Side-chain changes in a nanobody directed at ribonuclease 3

Target, ribonuclease 3 from Verrucomicrobiota (possibly a single domain): MHPLEERIGYKFRNPLLLAEALTHPSLGHETQQRHFDNQRLEFLGDAILQLVITEYLFGHFGDQPEGQLTKLRSRLVSRDALKAHAAALDLGQFLLMGRGEEASGGRARISTLADAFEAVIGAIYLDGGLEKTRRFILAQAQQDLAQLAEEPVDINPKGHLQELLQSISPRSPVYEVLSQTGPEHDKRFVVQAVWEGIVLGKGYGRSKKQAETAAAEEAMELKRWKKAKRAVSPRDESVRKTDKIDRKKKSKS

Starting nanobody, numbered sequentially along the chain: QVQLVESVGGLVQPGDSLRLSCAASGPTFKYIIWAWFRQVPGKEREFVSHISWDGSTDYADSVEGRFTISRDSAKRTVYLQMNTLAPEDTAAYYCAAIYYEEDSRGYYLLGYSWGQGTLVTVSS

Structure prediction before any mutation:
Amino acid sequence: MHPLEERIGYKFRNPLLLAEALTHPSLGHETQQRHFDNQRLEFLGDAILQLVITEYLFGHFGDQPEGQLTKLRSRLVSRDALKAHAAALDLGQFLLMGRGEEASGGRARISTLADAFEAVIGAIYLDGGLEKTRRFILAQAQQDLAQLAEEPVDINPKGHLQELLQSISPRSPVYEVLSQTGPEHDKRFVVQAVWEGIVLGKGYGRSKKQAETAAAEEAMELKRWKKAKRAVSPRDESVRKTDKIDRKKKSKS
Amino acid sequence: QVQLVESVGGLVQPGDSLRLSCAASGPTFKYIIWAWFRQVPGKEREFVSHISWDGSTDYADSVEGRFTISRDSAKRTVYLQMNTLAPEDTAAYYCAAIYYEEDSRGYYLLGYSWGQGTLVTVSS
């Protein structure tokens, strides 16, 4: 019936749910008719999307800690990811919006497309229930989910950082506690990873180990050794303590 | 833009029948789905029935067999015949019209309109 129903693989029983999901907030002021814009459906759809993706990650990545699952989920439900899914459905061409919004490029705007994608999720949920909505979400995310399954999982960021840096220099990163606050049963640590005088990353945690792991993770993301490697003085080893780290031999940081 | 006006509803007894109508004015469209919804205060609007431009109909499970949707294209009016009414049918009833444009791939949504609503009360 509607071309979008074919693309999403779901035929609405209540056609006004689809119409509402496609109604940008800007339309209400250009007509005398009452419109329900897509904002409430987006609100609902966001919760359903989070549930379905979280459920999938919990079941398929069961050996990963919650911090890693949170990172993966953030990638899968980011505004850019949702905009990409909306673009794959060509969702922008089906939106109802005000003339001013359309003239300013609203049909291609990231926020508009991401919101509409979530609103479609909310509409499918209200019309067809959770199982049909899960099917839709997972079908749209299929390539992203397949890519995650094939990526190496970094369960030892401190070891991987050391390995990468050893390809450049025999020196290992050092983890320095910047602050330690809070009561004994709820301490908070801020730690930085330093290598040859360069701060590679900072991490926060409820233990030194958690904060060090987070610092190594940030260091792996920022890759500051590639940019600032030549700024480090060879004399640095005489001034601070360093942990000796070897990939084949574990040591304490 | 299309304006929709529902007929006056009413107060009826259980088992009674009532017929609602909804008349459209303003721009005309070749492809329209007409629909009825209802709303009990404090709850979300509930789908009741619709009729497509090809005459096909659909009904919510709660009203199937008791309610009949029909239309008169010449009068631009949609009807809801409600038989065997029960207290559970007490609600504000709304008509809606959803407009489409045909192209080579199918029917594209152009817009939609809601009526103002009319109260139907079935005494207990």
């Amino acid at each position: 019936m509607h071309p979008l129903e074919e693309r999403i693989g779901y035929k609405f029983r209540n056609p006004l749910l689809l119409a509402e999901a496609l109604t940008h907030p800007s339309l209400g002021h250009e007509t005398q008719q009452r419109h329900f814009d897509n904002q409430r459906l987006e609100f609902l759809g966001d919760a359903i999307l989070q549930l379905v993706i979280t459920e999938y990650l919990f079941g398929h990545f069961g050996d990963q800690p919650e911090g890693q699952l949170t990172k993966l989920r953030s990638r899968l439900v980011s505004r850019d990811a949702l905009k990409a899914h909306a673009a794959a459905l060509d969702l922008g061409q089906f939106l109802l919006m005000g003339r001013g919004e359309e003239a300013s490029g609203g049909r291609a705007r990231i926020s508009t497309l991401a919101d509409a994608f979530e609103a479609v999720i909310g509409a499918i949920y209200l019309d067809g229930g959770l199982e049909k909505t899960r099917r839709f979400i997972l079908a749209q995310a299929q390539q992203d989910l397949a890519q995650l399954a094939e990526e190496p999982v970094d369960i030892n960021p401190k070891g991987h950082l050391q390995e990468l840096l050893q390809s450049i220099s025999p020196r290992s990163p050092v983890y320095e506690v910047l602050s330690q606050t809070g009561p004994e049963h709820d301490k908070r640590f801020v730690v930085q990873a330093v290598w040859e005088g360069i701060v590679l990353g900072k991490g926060y945690g409820r233990s030194k180990k958690q904060a060090e792991t987070a610092a190594a993770e940030e260091a792996m993301e920022l890759k500051r050794w590639k940019k600032a490697k030549r700024a480090v003085s060879p004399r640095d080893e005489s001034v601070r303590k360093t942990d000796k780290i070897d990939r084949k031999k574990k040591s304490k940081s | 833009q299309v304006q929709l006006v529902e007929s006056v509803g009413g107060l009826v007894q259980p088992g009674d029948s009532l017929r609602l109508s909804c008349a459209a004015s303003g721009p005309t469209f070749k492809y329209i789905i007409w629909a009825w919804f209802r709303q009990v205060p404090g709850k979300e609007r509930e789908f009741v029935s619709h009729i497509s431009w090809d005459g096909s109909t659909d009904y919510a499970d709660s009203v199937e067999g008791r309610f009949t949707i029909s239309r008169d294209s010449a009068k631009r009016t949609v009807y809801l015949q409600m038989n065997t009414l029960a207290p559970e049918d007490t609600a504000a009833y709304y008509c809606a019209a959803i407009y489409y444009e045909e192209d080579s791939r199918g029917y594209y949504l152009l817009g939609y309109s809601w009526g103002q609503g009319t109260l139907v009360t079935v005494s207990s």

Nothing was measured experimentally; all structures and effects on binding are model predictions.

Mutant 1. Tyr112→Asn, in CDR3, was predicted to bind more weakly than the starting design, which remained the template (the best design so far). The tyrosine had rested against the target's Leu16, Ala19 and Leu96 and hydrogen-bonded to its Thr23 and Phe36 backbone. The mutant could not be placed reliably, but a small polar amide probably suited this largely nonpolar patch poorly.

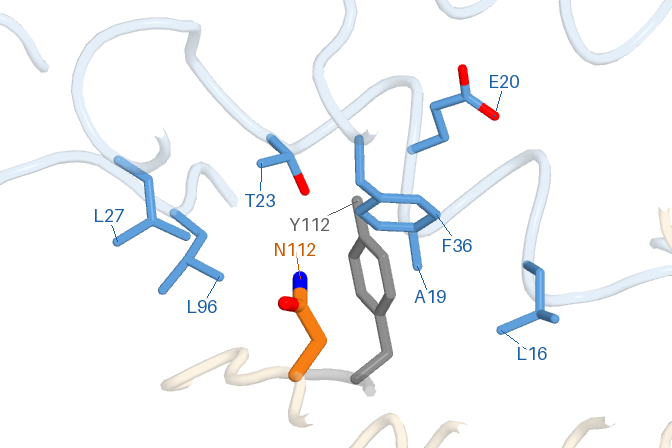
Tyr112→Asn near target Leu16, Ala19, Thr23, Phe36 and Leu96, with the old side chain gray, the new one orange and target residues blue. In every panel, a dashed line is a polar contact in that particular model; only those that persist from model to model count as bonds in the text.

Mutant 2. Gly106→Gln and Tyr107→Arg, both in CDR3, were strongly disfavored by the calculation. The original residues had only grazed the target's N-terminus around Pro3, and no dependable binding mode emerged for the mutant. Lost backbone freedom or the added charge may have been responsible, but the changes were not tested separately.

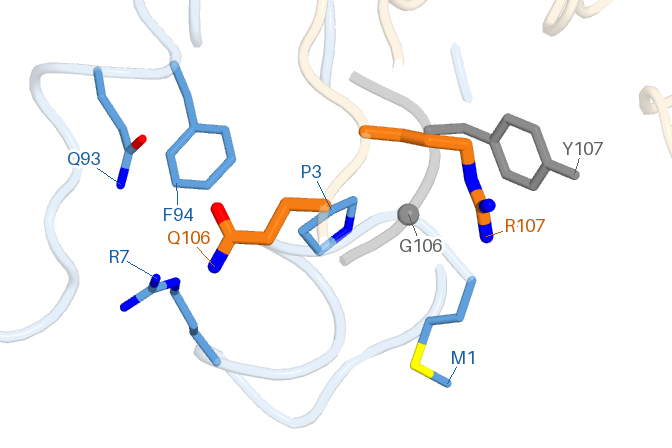
Gly106→Gln and Tyr107→Arg near target Met1, Pro3, Arg7, Gln93 and Phe94.

Mutant 3. With His50→Ile in CDR2, the nanobody came out far behind in the prediction. The histidine had hydrogen-bonded to the backbone of target Arg13, which an isoleucine side chain cannot do. The mutant's placement was uncertain, though burying that backbone without a polar partner could account for the loss.

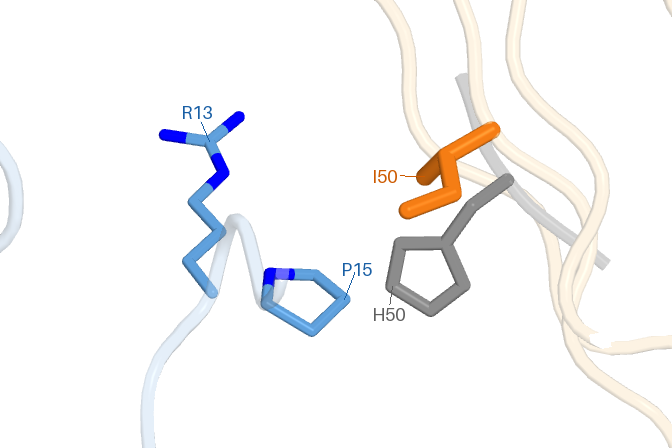
His50→Ile beside target Arg13 and Pro15.

Mutant 4. The CDR3 change Ile98→Trp was predicted to bind much more weakly. Isoleucine had fitted against the target's Pro15 and Leu16, whereas tryptophan yielded no trustworthy model of the complex. Both side chains are hydrophobic, so the indole was probably too large for the space.

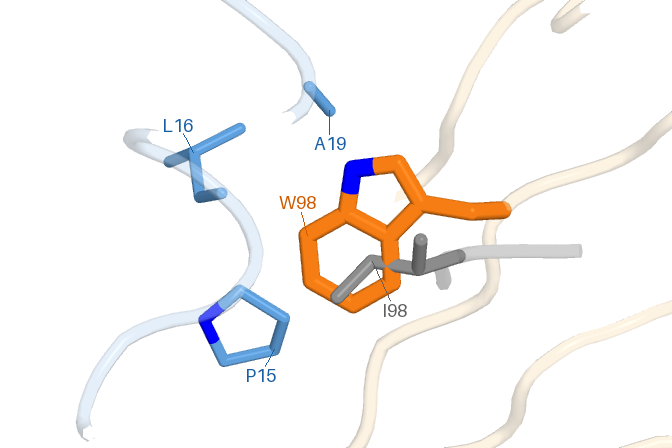
Ile98→Trp beside target Pro15, Leu16 and Ala19.

Mutant 5. The calculation strongly disfavored Leu109→Asp with Ser113→Asn, both in CDR3. Leu109 had lain against the target's Ala19 and Leu96, with its backbone hydrogen-bonded to target His2, while Ser113 had made no lasting contact. The mutant found no convincing position. A carboxylate on a hydrophobic surface was the likelier cause, although neither change was isolated.

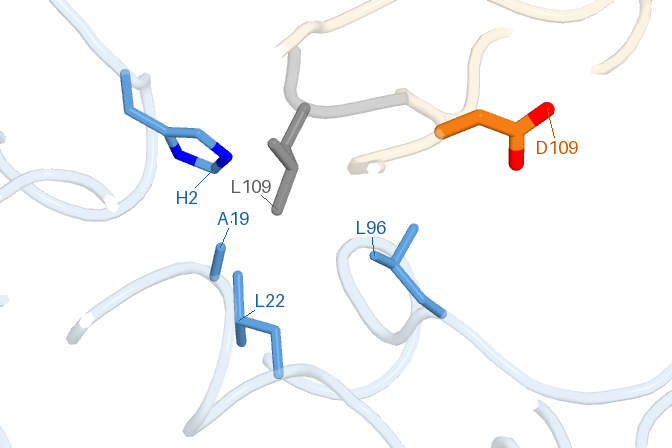
Leu109→Asp, with the mutant superimposed on the template's pose, near target His2, Ala19, Leu22 and Leu96.

Mutant 6. Tyr112→Val was predicted to bind more tightly and became the template. Valine gave up the tyrosine's hydrogen bonds and sat against the target's Leu16 and Phe36. The nanobody shifted, bringing its Phe47, Asp58 and Tyr107 against target Pro15, Arg13 and Pro3, respectively. Its Glu44 lost a salt bridge to target Arg40, its Tyr108 left Pro3, and its Arg105 moved away from the like-charged target Arg7. Since asparagine had fared worse, a smaller side chain was apparently useful here only if it was also nonpolar.

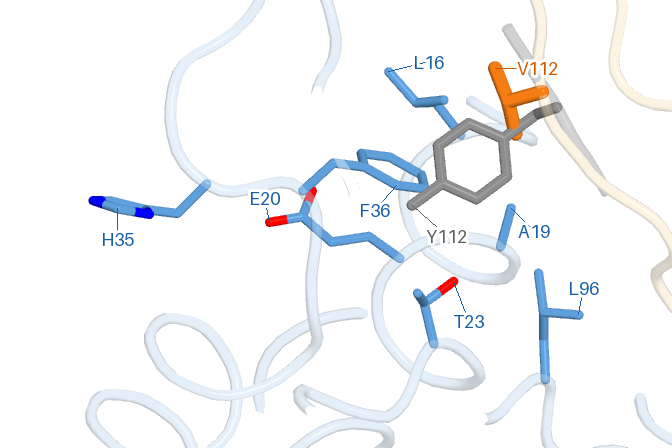
Tyr112→Val near target Leu16, Ala19, Thr23, Phe36 and Leu96.

Mutant 7. Arg105→Ser and Gly111→His in CDR3 came out far behind the valine-bearing template in the prediction. Arg105 had hydrogen-bonded to target Gln93 and Gly111 had brushed target Leu96, but neither replacement kept a steady contact. The nanobody moved, and its Tyr107, Leu109 and Val112 parted from target Pro3, Ala19 and Phe36, respectively. New contacts, from its Ser56 to target Lys11 and its Tyr107 to target Gln93 and Arg107, evidently did not compensate.

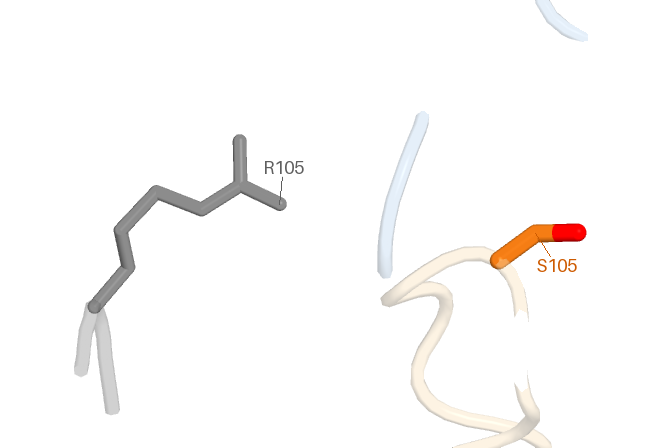
Arg105→Ser, with the template superimposed on the new pose and no target residue near enough to be drawn.

Mutant 8. Combining Tyr108→Val and Val112→Gly in CDR3 gave a nanobody predicted to bind much more weakly. Residue 108 exchanged target Phe94 for Pro3, and the glycine lost valine's hold on target Leu16 and Phe36. In the shifted complex, the nanobody's Glu44 regained its salt bridge, but its Phe47 left target Arg13 and Pro15 and its Asp61 no longer paired with Arg13. Removing nonpolar bulk from both positions may have unseated the loop.

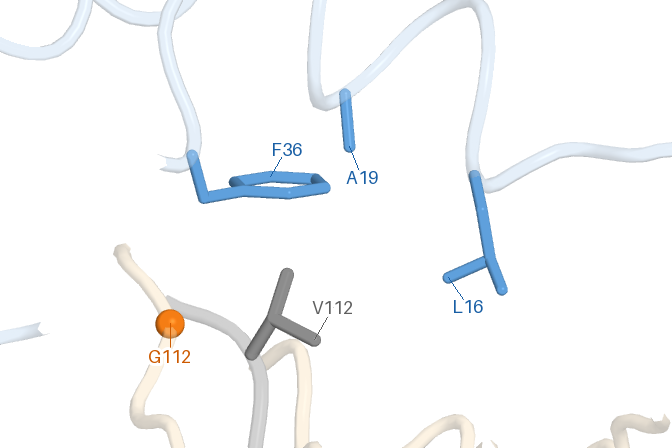
Val112→Gly near target Leu16, Ala19 and Phe36.

Mutant 9. Asp58→Asn, in CDR2, was disfavored by the calculation. Both residues lay against target Arg13, but the aspartate's salt bridge gave way to a hydrogen bond with the arginine's backbone. Because the two side chains are nearly the same shape, the result pointed to the negative charge as the useful feature.

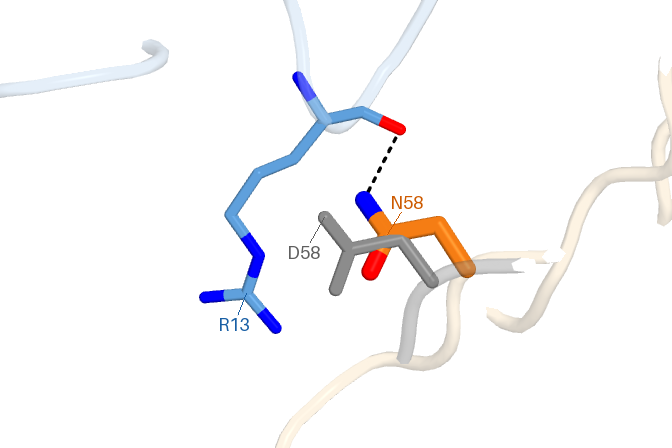
Asp58→Asn beside target Arg13.

Mutant 10. Gly106→Ser in CDR3 left predicted binding essentially unchanged, and the template was kept. Where glycine had skimmed target Pro3, serine hydrogen-bonded to target Gln93, and the nanobody's Trp53 also reached target His2. The new hydrogen bond may have done little more than replace one with water.

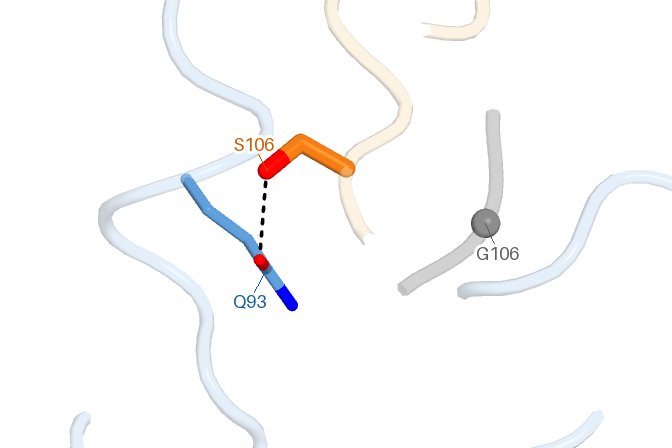
Gly106→Ser, with the template superimposed on the new pose, beside target Gln93.

Mutant 11. The CDR3 pair Tyr107→Trp and Tyr108→Thr came out ahead in the prediction and joined Val112 in the template. Tryptophan covered both target Pro3, which Tyr107 had touched, and target Phe94, previously the partner of Tyr108. Threonine hydrogen-bonded to the backbone of target Gln93, and the nanobody's Leu109 gained a backbone-to-backbone hydrogen bond with Phe94. One broad ring beside a small polar residue seemingly let the loop settle closer, although neither change could be credited alone.

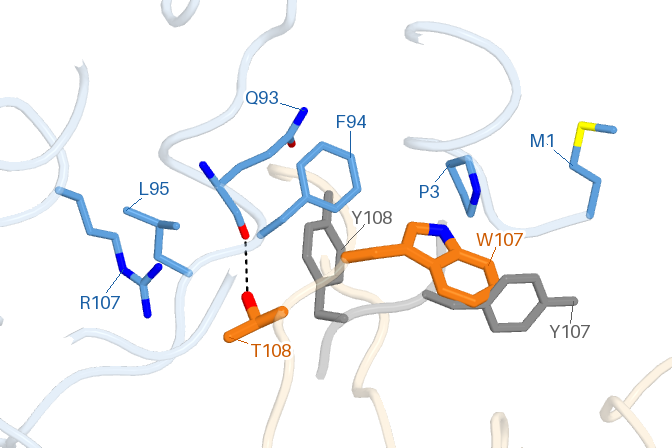
Tyr107→Trp and Tyr108→Thr near target Pro3, Gln93, Phe94 and Arg107.

Mutant 12. Tyr100→Phe with Arg105→Phe, both in CDR3, was strongly disfavored by the calculation. Residue 100 still met target His2, and Phe105 leaned on target Gln93, which the arginine had hardly reached. Elsewhere, the nanobody's Asp54 and Leu109 lost their hydrogen bonds to the backbones of target Met1 and Phe94, and its Ile98 left target Leu16. The local contacts did not explain so large a drop.

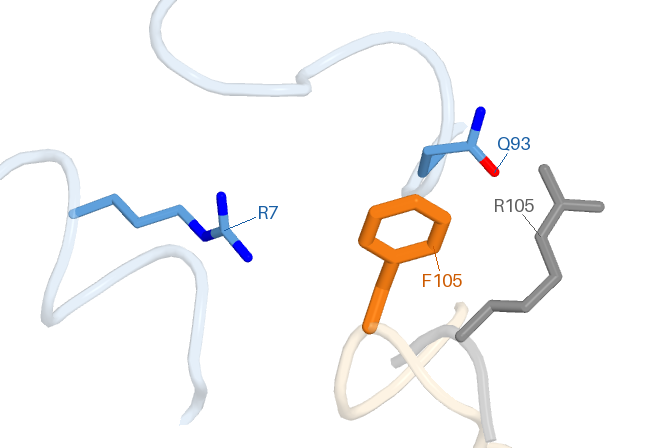
Arg105→Phe, with the template superimposed on the new pose, near target Arg7 and Gln93.

Mutant 13. Thr108→Leu was predicted to bind more weakly. Leucine touched target Phe94 but could not hydrogen-bond to the backbone of target Gln93. The hydrogen bonds from the nanobody's Leu109 to Phe94 and from its Asp54 to target Met1 also disappeared, while its Arg105 came against Gln93. With Trp107 already covering Phe94, a small hydroxyl-bearing residue appeared more useful here than extra hydrophobic surface.

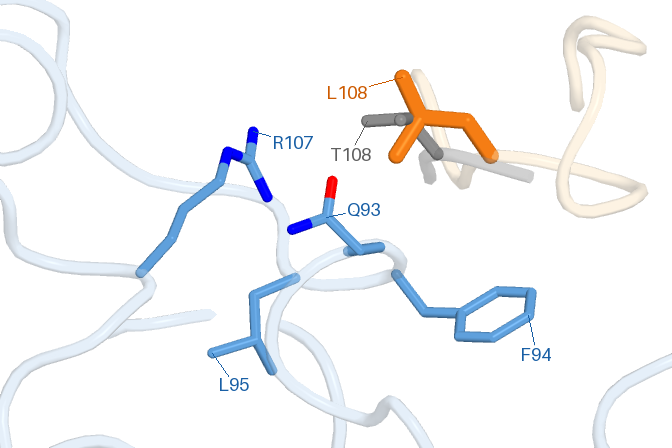
Thr108→Leu near target Gln93, Phe94, Leu95 and Arg107.

Mutant 14. The charge reversal Asp58→Arg came out behind in the prediction. The arginine hydrogen-bonded to the backbone of target Lys11, but it replaced the salt bridge to target Arg13 with a positive charge close to both basic residues. The backbone of the nanobody's Tyr59 also lost its hydrogen bond to Arg13. As with asparagine, giving up the ion pair was the probable cost.

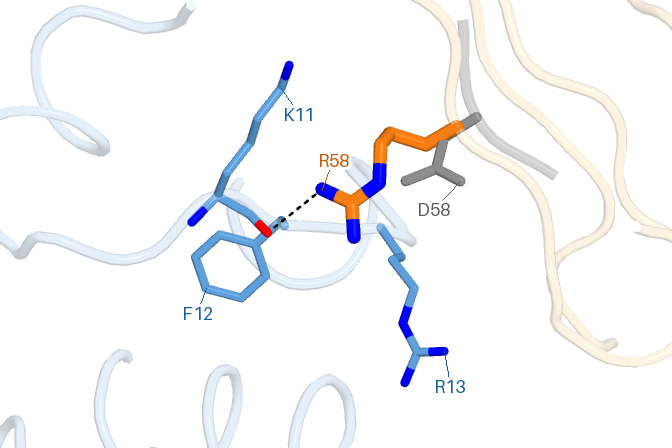
Asp58→Arg near target Lys11, Phe12 and Arg13.

Mutant 15. Ser56→Leu in CDR2 with Gly111→Ile in CDR3 was predicted to bind much more weakly. Like the residues they replaced, the larger side chains made only glancing contact with target Lys11 and Leu96, respectively. The nanobody shifted, with its Tyr100 moving onto target Pro3 and Phe94, while its Trp107, Ile98 and Asp54 lost target Pro3, Leu16 and Met1. Added bulk may have distorted the loops, but either change could have been responsible.

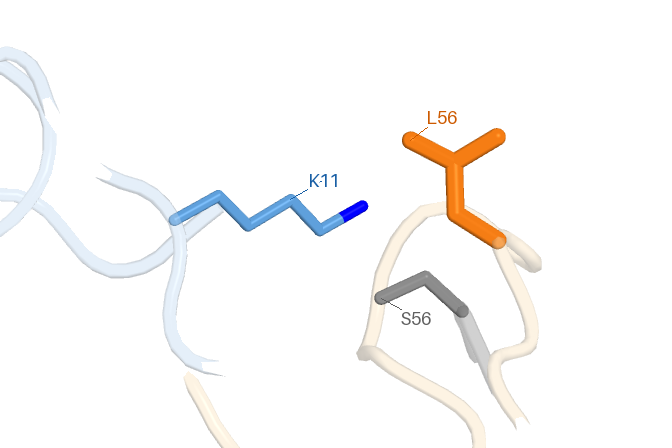
Ser56→Leu beside target Lys11.

The best design overall was mutant 11, carrying Tyr107→Trp, Tyr108→Thr and Tyr112→Val. It was predicted to bind much more tightly than the starting nanobody, with a confidently modelled interface.

Final sequence: QVQLVESVGGLVQPGDSLRLSCAASGPTFKYIIWAWFRQVPGKEREFVSHISWDGSTDYADSVEGRFTISRDSAKRTVYLQMNTLAPEDTAAYYCAAIYYEEDSRGWTLLGVSWGQGTLVTVSS

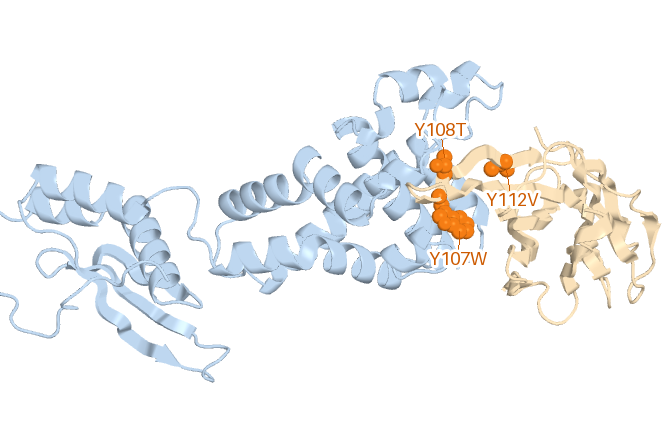
The final complex, with the target pale blue, the nanobody pale orange and side chains that differ from the start as orange spheres.

For this target, the predictions favored close-fitting nonpolar side chains on its hydrophobic surface. The nanobody's Ile98 covered target Pro15 and Leu16, its Leu109 covered Ala19, Leu22 and Leu96, and its Val112 covered Leu16 and Phe36, supported by its own Ile33, Phe37, Phe47 and Trp114. At target Pro3 and Phe94, the preferred arrangement was a large aromatic at nanobody position 107 beside a threonine at 108 that could hydrogen-bond to the target backbone. Target Arg13 called for polar partners, with His50 bonding to its backbone and Asp58 and Asp61 pairing with its charge.

The predictions argued against a bulky ring at nanobody position 98, a small polar residue at 112, aliphatic replacements for His50 or Thr108, and loss of the negative charge at 58. Charging Leu109, enlarging Gly111 and replacing Arg105 also appeared unfavorable, although each was tested only alongside another change.